The binder covers a mostly helical patch of its target, a Knr4/Smi1-like domain-containing protein from an unclassified Microbacterium. The patch mixes nonpolar side chains with acidic and other polar ones. All structures and binding outcomes here come from computation, and none is an experimental measurement.

Target sequence: MDDLIVAIQSLARSGEAKVGSGVSEQEIGEAEALLGSFPPDFRVYLRTFGWMSIGSEEFFGLGPDVQHPSMLITNATLHERADGGLPSDMITFLNNGAGDLACFRGRPDTDDGGTVYWFLHETRELEATGQTFTEFVREIIDWVLDESNS

Starting binder, a 91-residue minibinder: SKLDEIMSEQLKVAARIKGNENIIELLGLQVSAWSDYEENPSEERFEGIKEAAAKLADAVKELAEETGDEELFKFEELLAELAESSEEEAQ

Predicted starting complex, target first:
């Protein structure tokens, strides 16, 4: 996770990412009261940045400086559970622009705790990525860096 | 705005409504109604916001009365004000 934070900060300095100011444990706990428990690496992201965008990928998050209320993870997750068919035990942190949702279970103490899934809007099925949030974000960073070198 | 106030108060009451599946579902419907309005503003979609706010207010009021919790009464009051507001007032 520390290497990921350094990479994101470097992208923010170059203008290839945007980040928030991070949020308190209390604010994270308030969101968890509504949504379920966040994985440990996701909590570090919220503490460190609160919200972010990397290239064209916009992550849901927390903080008074989020760019739009629809990017609050509480709003996004509650909306998709109510109207999008997202299972009530899933928390979404990113929409891919086509309506598919990157998400994880709100119970990170299970065998698949911290695993990222795609919730596919057309079929309303979950597809496991086999990645943690950290690995998911690393892949986005690698793609952004590779495209910059092309 | 009245929506900004509701979003702030929602987080303050989160611990008080934790595990209340009905209220959490109604919160989601309120967010959905707001999202529909923001995408394509109309009088009809604003009425949808007011209807969702009224239903959520009723459920929050019931919990506030059962618990005596002042923050829940405050949240109910904000929702009730939104449910009675004009589109202009809610901005």
């Amino acid at each position: 996770m520390d290497d990921l934070i350094v990479a994101i900060q470097s992208l923010a300095r170059s203008g290839e990412a945007k980040v928030g100011s991070g949020v308190s444990e209390q604010e994270i706990g308030e969101a968890e009261a509504l949504l379920g428990s966040f994985p440990p690496d996701f909590r570090v992201y919220l503490r460190t940045f609160g919200w972010m965008s990397i290239g064209s990928e916009e992550f849901f998050g927390l903080g008074p400086d989020v760019q739009h209320p629809s990017m609050l993870i509480t709003n996004a997750t509650l909306h998709e559970r109510a109207d999008g068919g997202l299972p009530s035990d899933m928390i979404t942190f990113l929409n891919n622009g086509a309506g598919d949702l990157a998400c994880f279970r709100g119970r990170p103490d299970t065998d698949d705790g911290g695993t990222v899934y795609w919730f596919l809007h057309e079929t309303r099925e979950l597809e496991a990525t086999g990645q943690t949030f950290t690995e998911f974000v690393r892949e986005i960073i690698d793609w952004v860096l590779d495209e910059s070198n092309s | 705005s009245k929506l900004d106030e509701i979003m702030s108060e929602q987080l303050k009451v989160a611990a008080r409504i934790k595990g209340n599946e009905n209220i959490i579902e109604l919160l989601g419907l309120q967010v959905s109604a707001w999202s529909d309005y923001e995408e394509n503003p109309s009088e009809e979609r604003f009425e949808g916001i007011k209807e969702a706010a009224a239903k959520l207010a009723d459920a929050v009021k019931e919990l506030a009365e059962e618990t005596g919790d002042e923050e829940l009464f405050k949240f109910e009051e904000l929702l009730a004000e939104l449910a009675e507001s004009s589109e202009e007032e809610a901005q």

The binder's first helix and the loop after it lie against target Glu30, Ala33 and Leu34. Its second helix reaches target His68, Pro69, Ser70, Asn75 and His79. Each variant makes one swap in the running best, initially the starting design, and is compared with it.

Does lysine in place of Ala15 disrupt the binder's association with the target?

Prediction: No, association is promoted. Ala15, in the binder's first helix, only grazes target Ala33, whereas lysine rests against target Gly29 and Glu30. Its longer chain covers more surface, and its positive charge probably suits this acidic stretch, although no salt bridge is evident. Lys15 joins the running best.

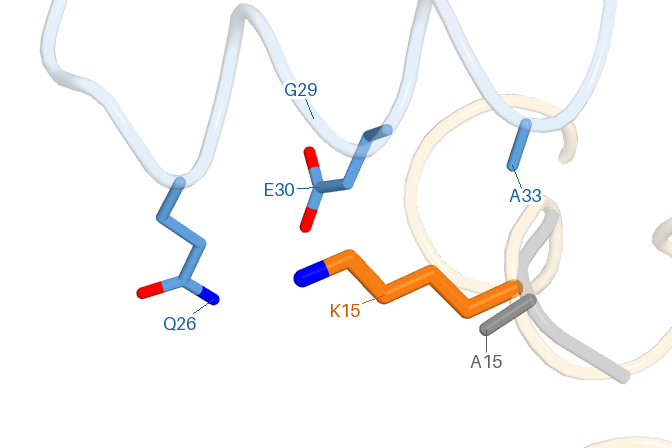
Lysine (orange) in place of binder Ala15 (gray), with target Gln26, Gly29, Glu30 and Ala33 (blue). In every panel, a dashed line is a polar contact in that particular model; the description keeps to bonds found in a majority of the models.

Could tyrosine in place of Ile24 give the binder a tighter hold on the target?

Prediction: No, a far looser hold. Ile24, in the binder's second helix, lightly touches target Ala33, Leu34 and Leu78. With tyrosine, the binder cannot be placed reliably on the target. The large ring may not fit this nonpolar corner, so Ile24 stays.

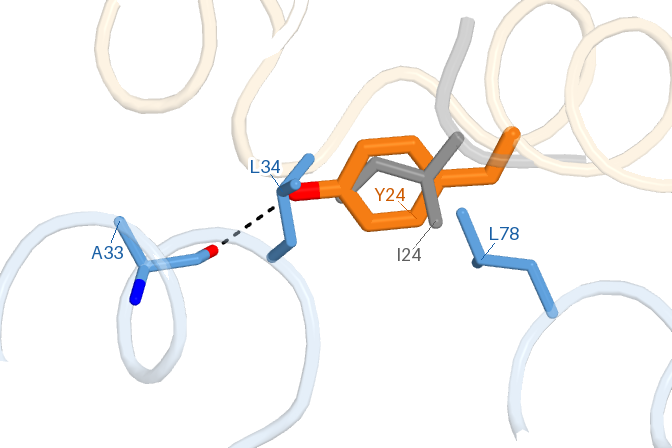
Tyrosine in place of binder Ile24, with target Ala33, Leu34 and Leu78.

Does methionine in place of Ala14 make this a better or a worse binder?

Prediction: A much worse binder. Ala14 sits in the binder's first helix, against target Glu30 and Leu34, and with methionine no dependable arrangement of the complex emerges. A methyl group that already reaches the target probably leaves little room for anything longer. The swap is dropped.

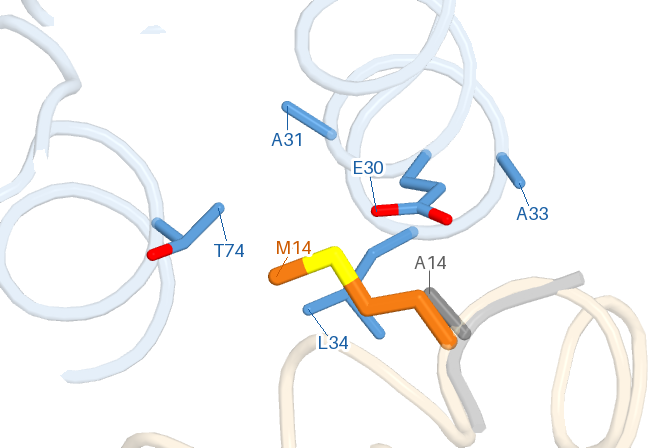
Methionine in place of binder Ala14, with target Glu30, Ala31, Ala33, Leu34 and Thr74.

Does alanine in place of Leu27 disrupt association with the target?

Prediction: Yes, severely. Leu27, in the binder's second helix, makes only light contact with target Leu34 and Leu78, yet shortening it leaves the binder's position uncertain. The leucine may fill nonpolar space between the proteins or support the binder's own fold. It is retained.

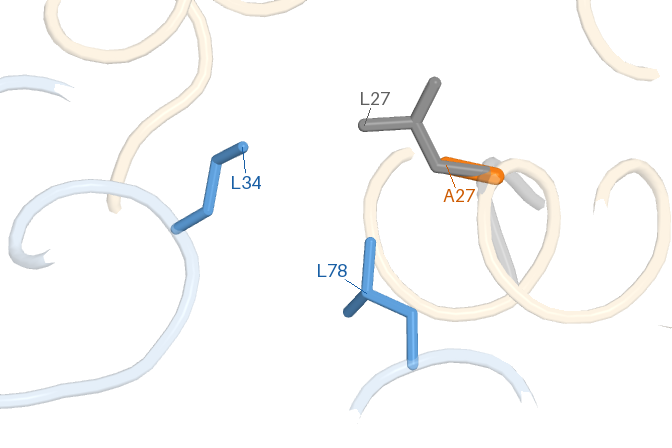
Alanine in place of binder Leu27, with target Leu34 and Leu78.

Could glutamine in place of Leu27 tighten the binder's hold?

Prediction: No, the hold is far looser. Glutamine is close to leucine in size, but it brings a polar amide to a position beside target Leu34 and Leu78, and again the complex has no reliable geometry. Bulk alone seems insufficient, and the running best keeps Leu27.

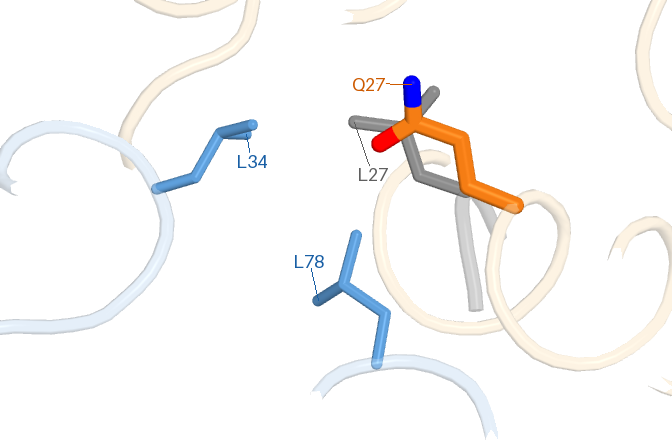
Glutamine in place of binder Leu27, with target Leu34 and Leu78.

Is the binder better or worse with arginine in place of Ala14?

Prediction: Much worse. Alanine's contacts with target Glu30 and Leu34 give way to an uncertain placement of the whole binder. Arginine could in principle pair with the glutamate, but its outcome matches methionine's, suggesting that space matters more than charge here. Ala14 stays.

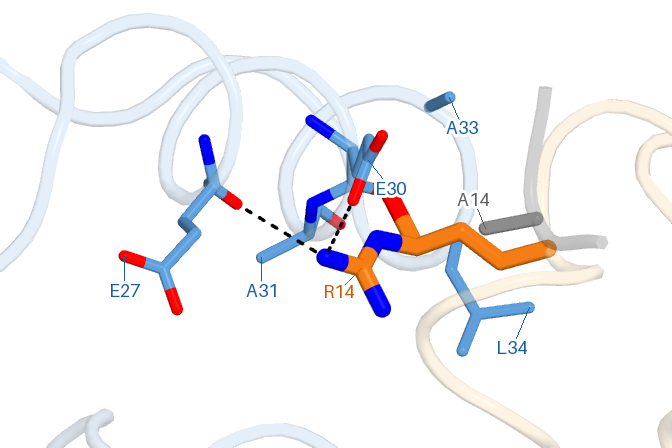
Arginine in place of binder Ala14, with target Glu27, Glu30, Ala31, Ala33 and Leu34.

Does valine in place of Leu29 disrupt the binder's association?

Prediction: No, association is essentially unaffected. Either side chain, projecting from the binder's second helix, just brushes target Ala82. So marginal a contact apparently tolerates a smaller nonpolar residue. The running best is unchanged.

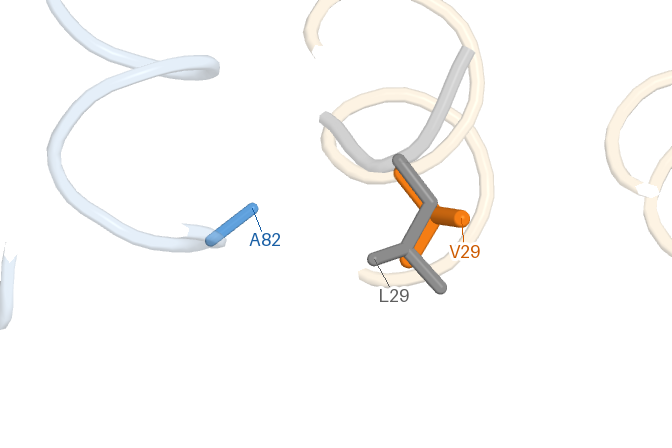
Valine in place of binder Leu29, with target Ala82.

Could isoleucine in place of Leu11 give a tighter hold on the target?

Prediction: No, a looser hold. Leu11, in the binder's first helix, lies against target Thr74. Isoleucine keeps that contact and adds target Glu30, while binder Ser32 comes up against target Asp83. These gains do not explain the decline, though isoleucine's branch near the backbone may sit less comfortably in the helix. Leu11 stays.

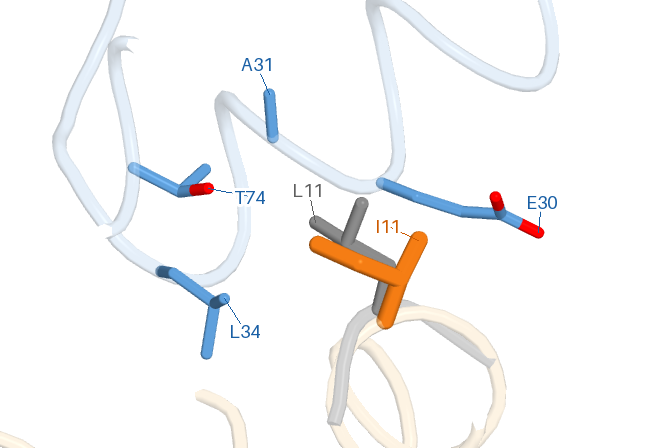
Isoleucine in place of binder Leu11, with target Glu30, Ala31, Leu34 and Thr74.

Would asparagine in place of Ser32 make a better or a worse binder?

Prediction: A much worse binder. Ser32, in the binder's second helix, forms a hydrogen bond with target His79. Asparagine forms one too, so the contacts leave this large drop unexplained. The swap is not kept.

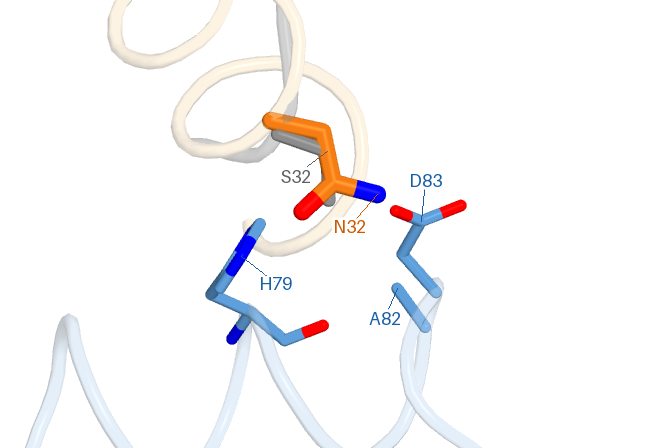
Asparagine in place of binder Ser32, with target His79, Ala82 and Asp83.

Does tyrosine in place of Leu27 disrupt association?

Prediction: Yes, association is strongly disrupted. Tyrosine presses against target Leu78, where leucine only skims Leu78 and Leu34, but the firmer contact brings no benefit. Since alanine and glutamine also fare badly, the position seems to need both leucine's size and its nonpolar character. Leu27 remains.

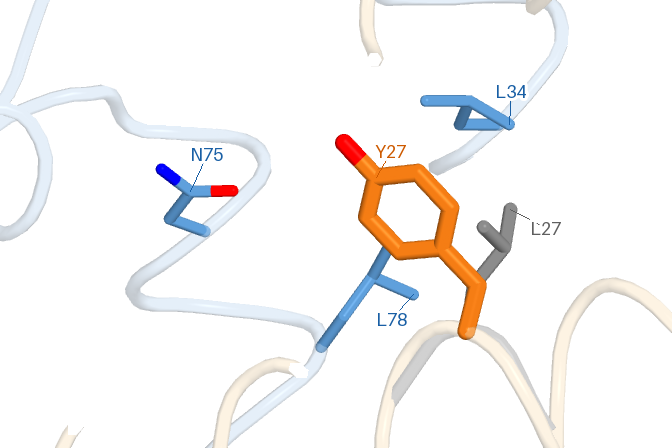
Tyrosine in place of binder Leu27, with target Leu34, Asn75 and Leu78.

Could methionine in place of Ser35 give the binder a tighter hold?

Prediction: Yes, a tighter hold. Ser35, in the binder's second helix, scarcely reaches target His79. Methionine stretches across target Ser70, Asn75 and His79, and binder Leu27 settles against target Leu34. The long, flexible side chain probably fills space that serine leaves empty. The running best now carries Lys15 and Met35.

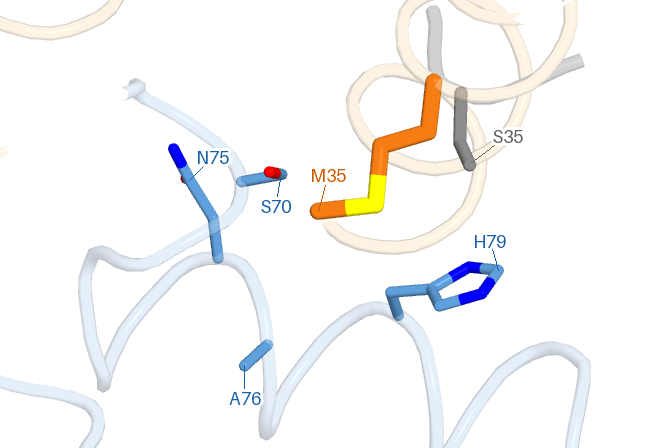
Methionine in place of binder Ser35, with target Ser70, Asn75, Ala76 and His79.

Does leucine in place of Val31 turn this into a better or a worse binder?

Prediction: A worse binder. Val31, in the binder's second helix, rests on target Asn75. Leucine touches both Asn75 and Leu78 of the target, and binder Leu29 gains firmer contact with target Ala82. The added contacts do not account for the loss, though the larger side chain may crowd the center of the interface. Val31 stays.

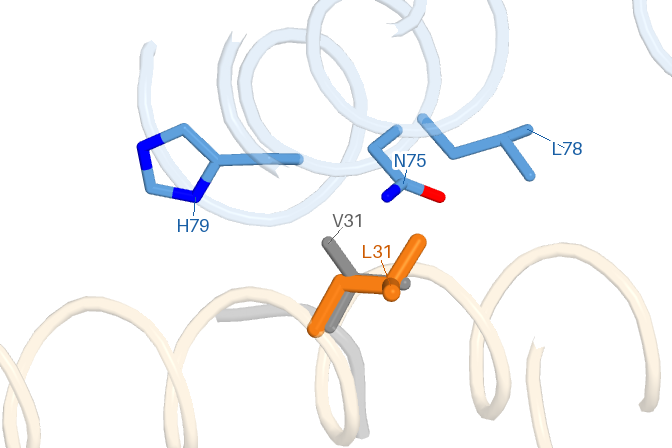
Leucine in place of binder Val31, with target Asn75, Leu78 and His79.

Does glycine in place of Glu38 disrupt the binder's association with the target?

Prediction: No, association is about the same. Glu38, in the binder's second helix, has only a glancing contact with target His68, and glycine makes no lasting contact at all. The glutamate appears to contribute little, but with nothing gained, the swap is set aside.

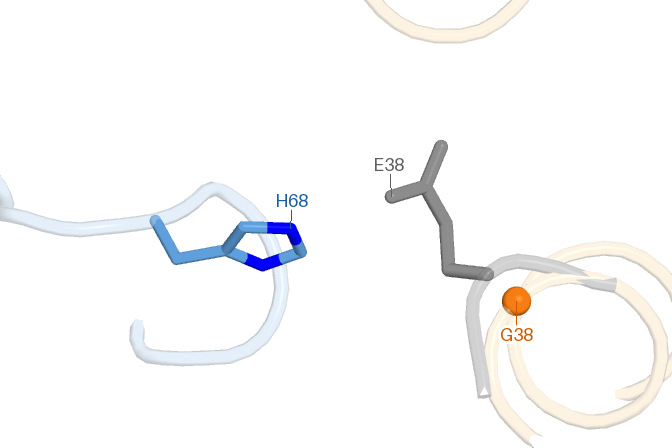
Glycine in place of binder Glu38, with target His68.

Could threonine in place of Ser32 tighten the hold on the target?

Prediction: Yes, the hold is tighter. In the running best, Ser32 hydrogen bonds to target His79 and Asp83. Threonine keeps the bond to His79 and loses the other, but nestles against both residues, probably helped by its extra methyl group. Binder Leu27 eases off target Leu34, and binder Asp36 is no longer close to target Asp83, which may relieve repulsion between their negative charges. Thr32 joins Lys15 and Met35 in the running best.

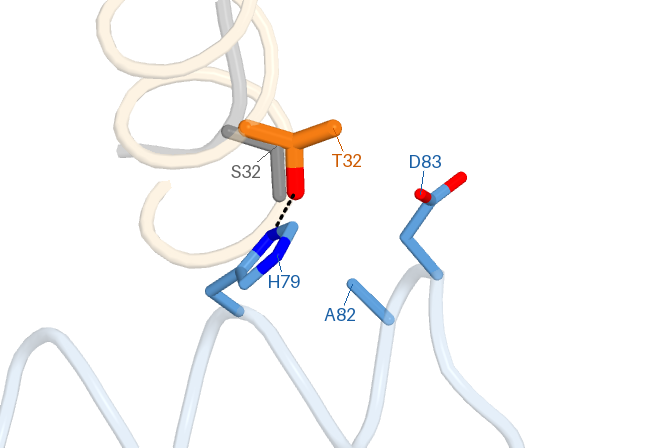
Threonine in place of binder Ser32, with target His79, Ala82 and Asp83.

Is the binder better or worse with phenylalanine in place of Met7?

Prediction: Better. Met7, in the binder's first helix, only grazes target Pro69, Leu72 and Asn75. Phenylalanine sits firmly against Pro69 and Asn75, plausibly because a flat aromatic face suits a proline ring. Binder Val31 also gains contact with target His79, while binder Met35 loses contact with target Asn75. Phe7 is added to the running best.

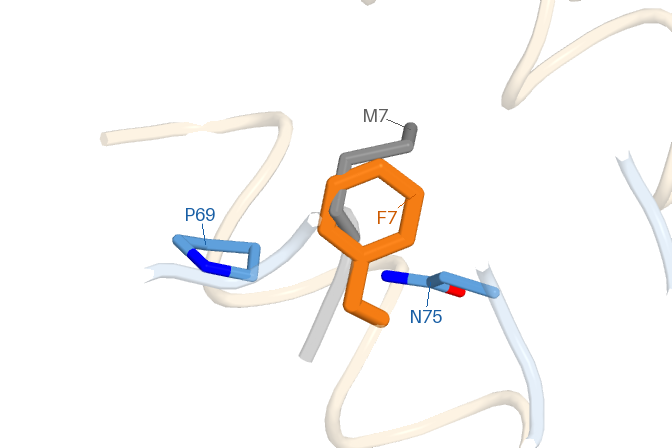
Phenylalanine in place of binder Met7, with target Pro69 and Asn75.

Does asparagine in place of Thr32 disrupt association?

Prediction: Yes, association is disrupted. Asparagine keeps the hydrogen bond to target His79 and the contact with target Asp83, but loses threonine's snug fit against the histidine. Binder Met35 regains target Asn75, while binder Leu29 slips from target Ala82. Asparagine trails both serine and threonine, suggesting that a compact hydroxyl side chain fits better than an amide. Thr32 stays.

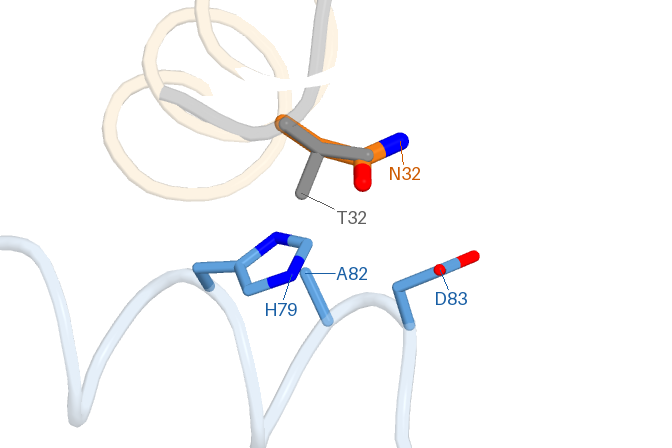
Asparagine in place of binder Thr32, with target His79, Ala82 and Asp83.

Could tryptophan in place of Lys18 give the binder a tighter hold?

Prediction: No, the hold stays similar. Lys18, in the loop after the binder's first helix, leans on target Ala33, and tryptophan does the same. The large ring finds no additional partner, as might be expected at the rim of an interface. Lys18 is retained.

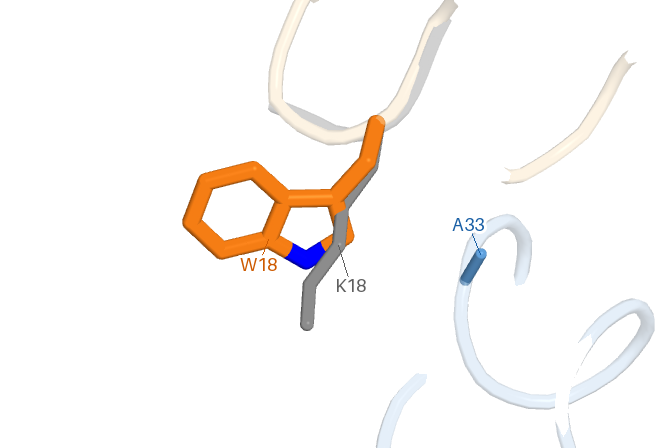
Tryptophan in place of binder Lys18, with target Ala33.

Does lysine in place of Glu38 make a better or a worse binder?

Prediction: Neither; it stays comparable. Lysine loses the faint contact with target His68 and finds no stable replacement, while binder Leu11 gains contact with target Thr74. Like removing the side chain, reversing its charge makes little difference, so this position probably lies outside the working interface. Glu38 stays.

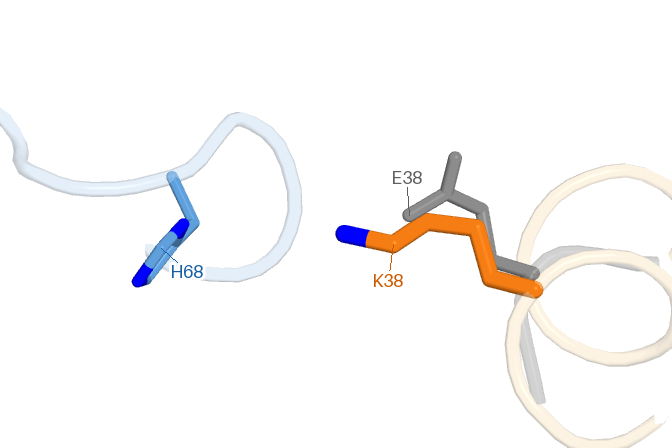
Lysine in place of binder Glu38, with target His68.

The best design overall carries Phe7, Lys15, Thr32 and Met35. It is predicted to bind far better than the starting design, with a confidently modelled interface.

Final binder: SKLDEIFSEQLKVAKRIKGNENIIELLGLQVTAWMDYEENPSEERFEGIKEAAAKLADAVKELAEETGDEELFKFEELLAELAESSEEEAQ

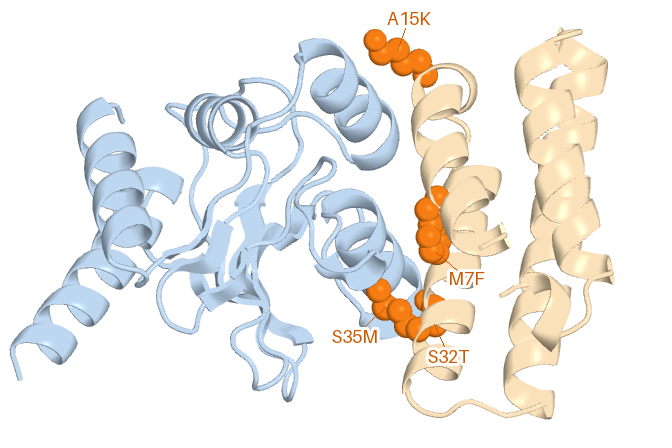
The whole final complex, with the target in pale blue, the binder in pale orange and the side chains that differ from the start as orange spheres.

For this target, the predictions favor a binder that fills open space while keeping close-fitting positions compact. On the binder's first helix, that means an aromatic ring at 7 against target Pro69 and Asn75, leucine at 11, a small alanine at 14 against target Glu30 and Leu34, and lysine at 15 beside target Gly29 and Glu30. Binder Gln10, which no swap tests, adds a hydrogen bond to target Asn75.

On the second helix, they favor isoleucine at 24 and leucine at 27 near target Leu78, valine at 31 against target Asn75 and His79, threonine at 32 for both a hydrogen bond and a close fit with target His79, and methionine at 35 against target Ser70 and His79. Binder Trp34, also untested, covers target His68, Pro69 and Ser70. Binder positions 18, 29 and 38 tolerate the swaps tried.

The predictions argue against long side chains at 14, tyrosine at 24, a smaller, polar or aromatic replacement at 27, and asparagine at 32. Even isoleucine at 11 and leucine at 31 are disfavored despite touching more of the target, so added contact alone is a poor guide to predicted binding.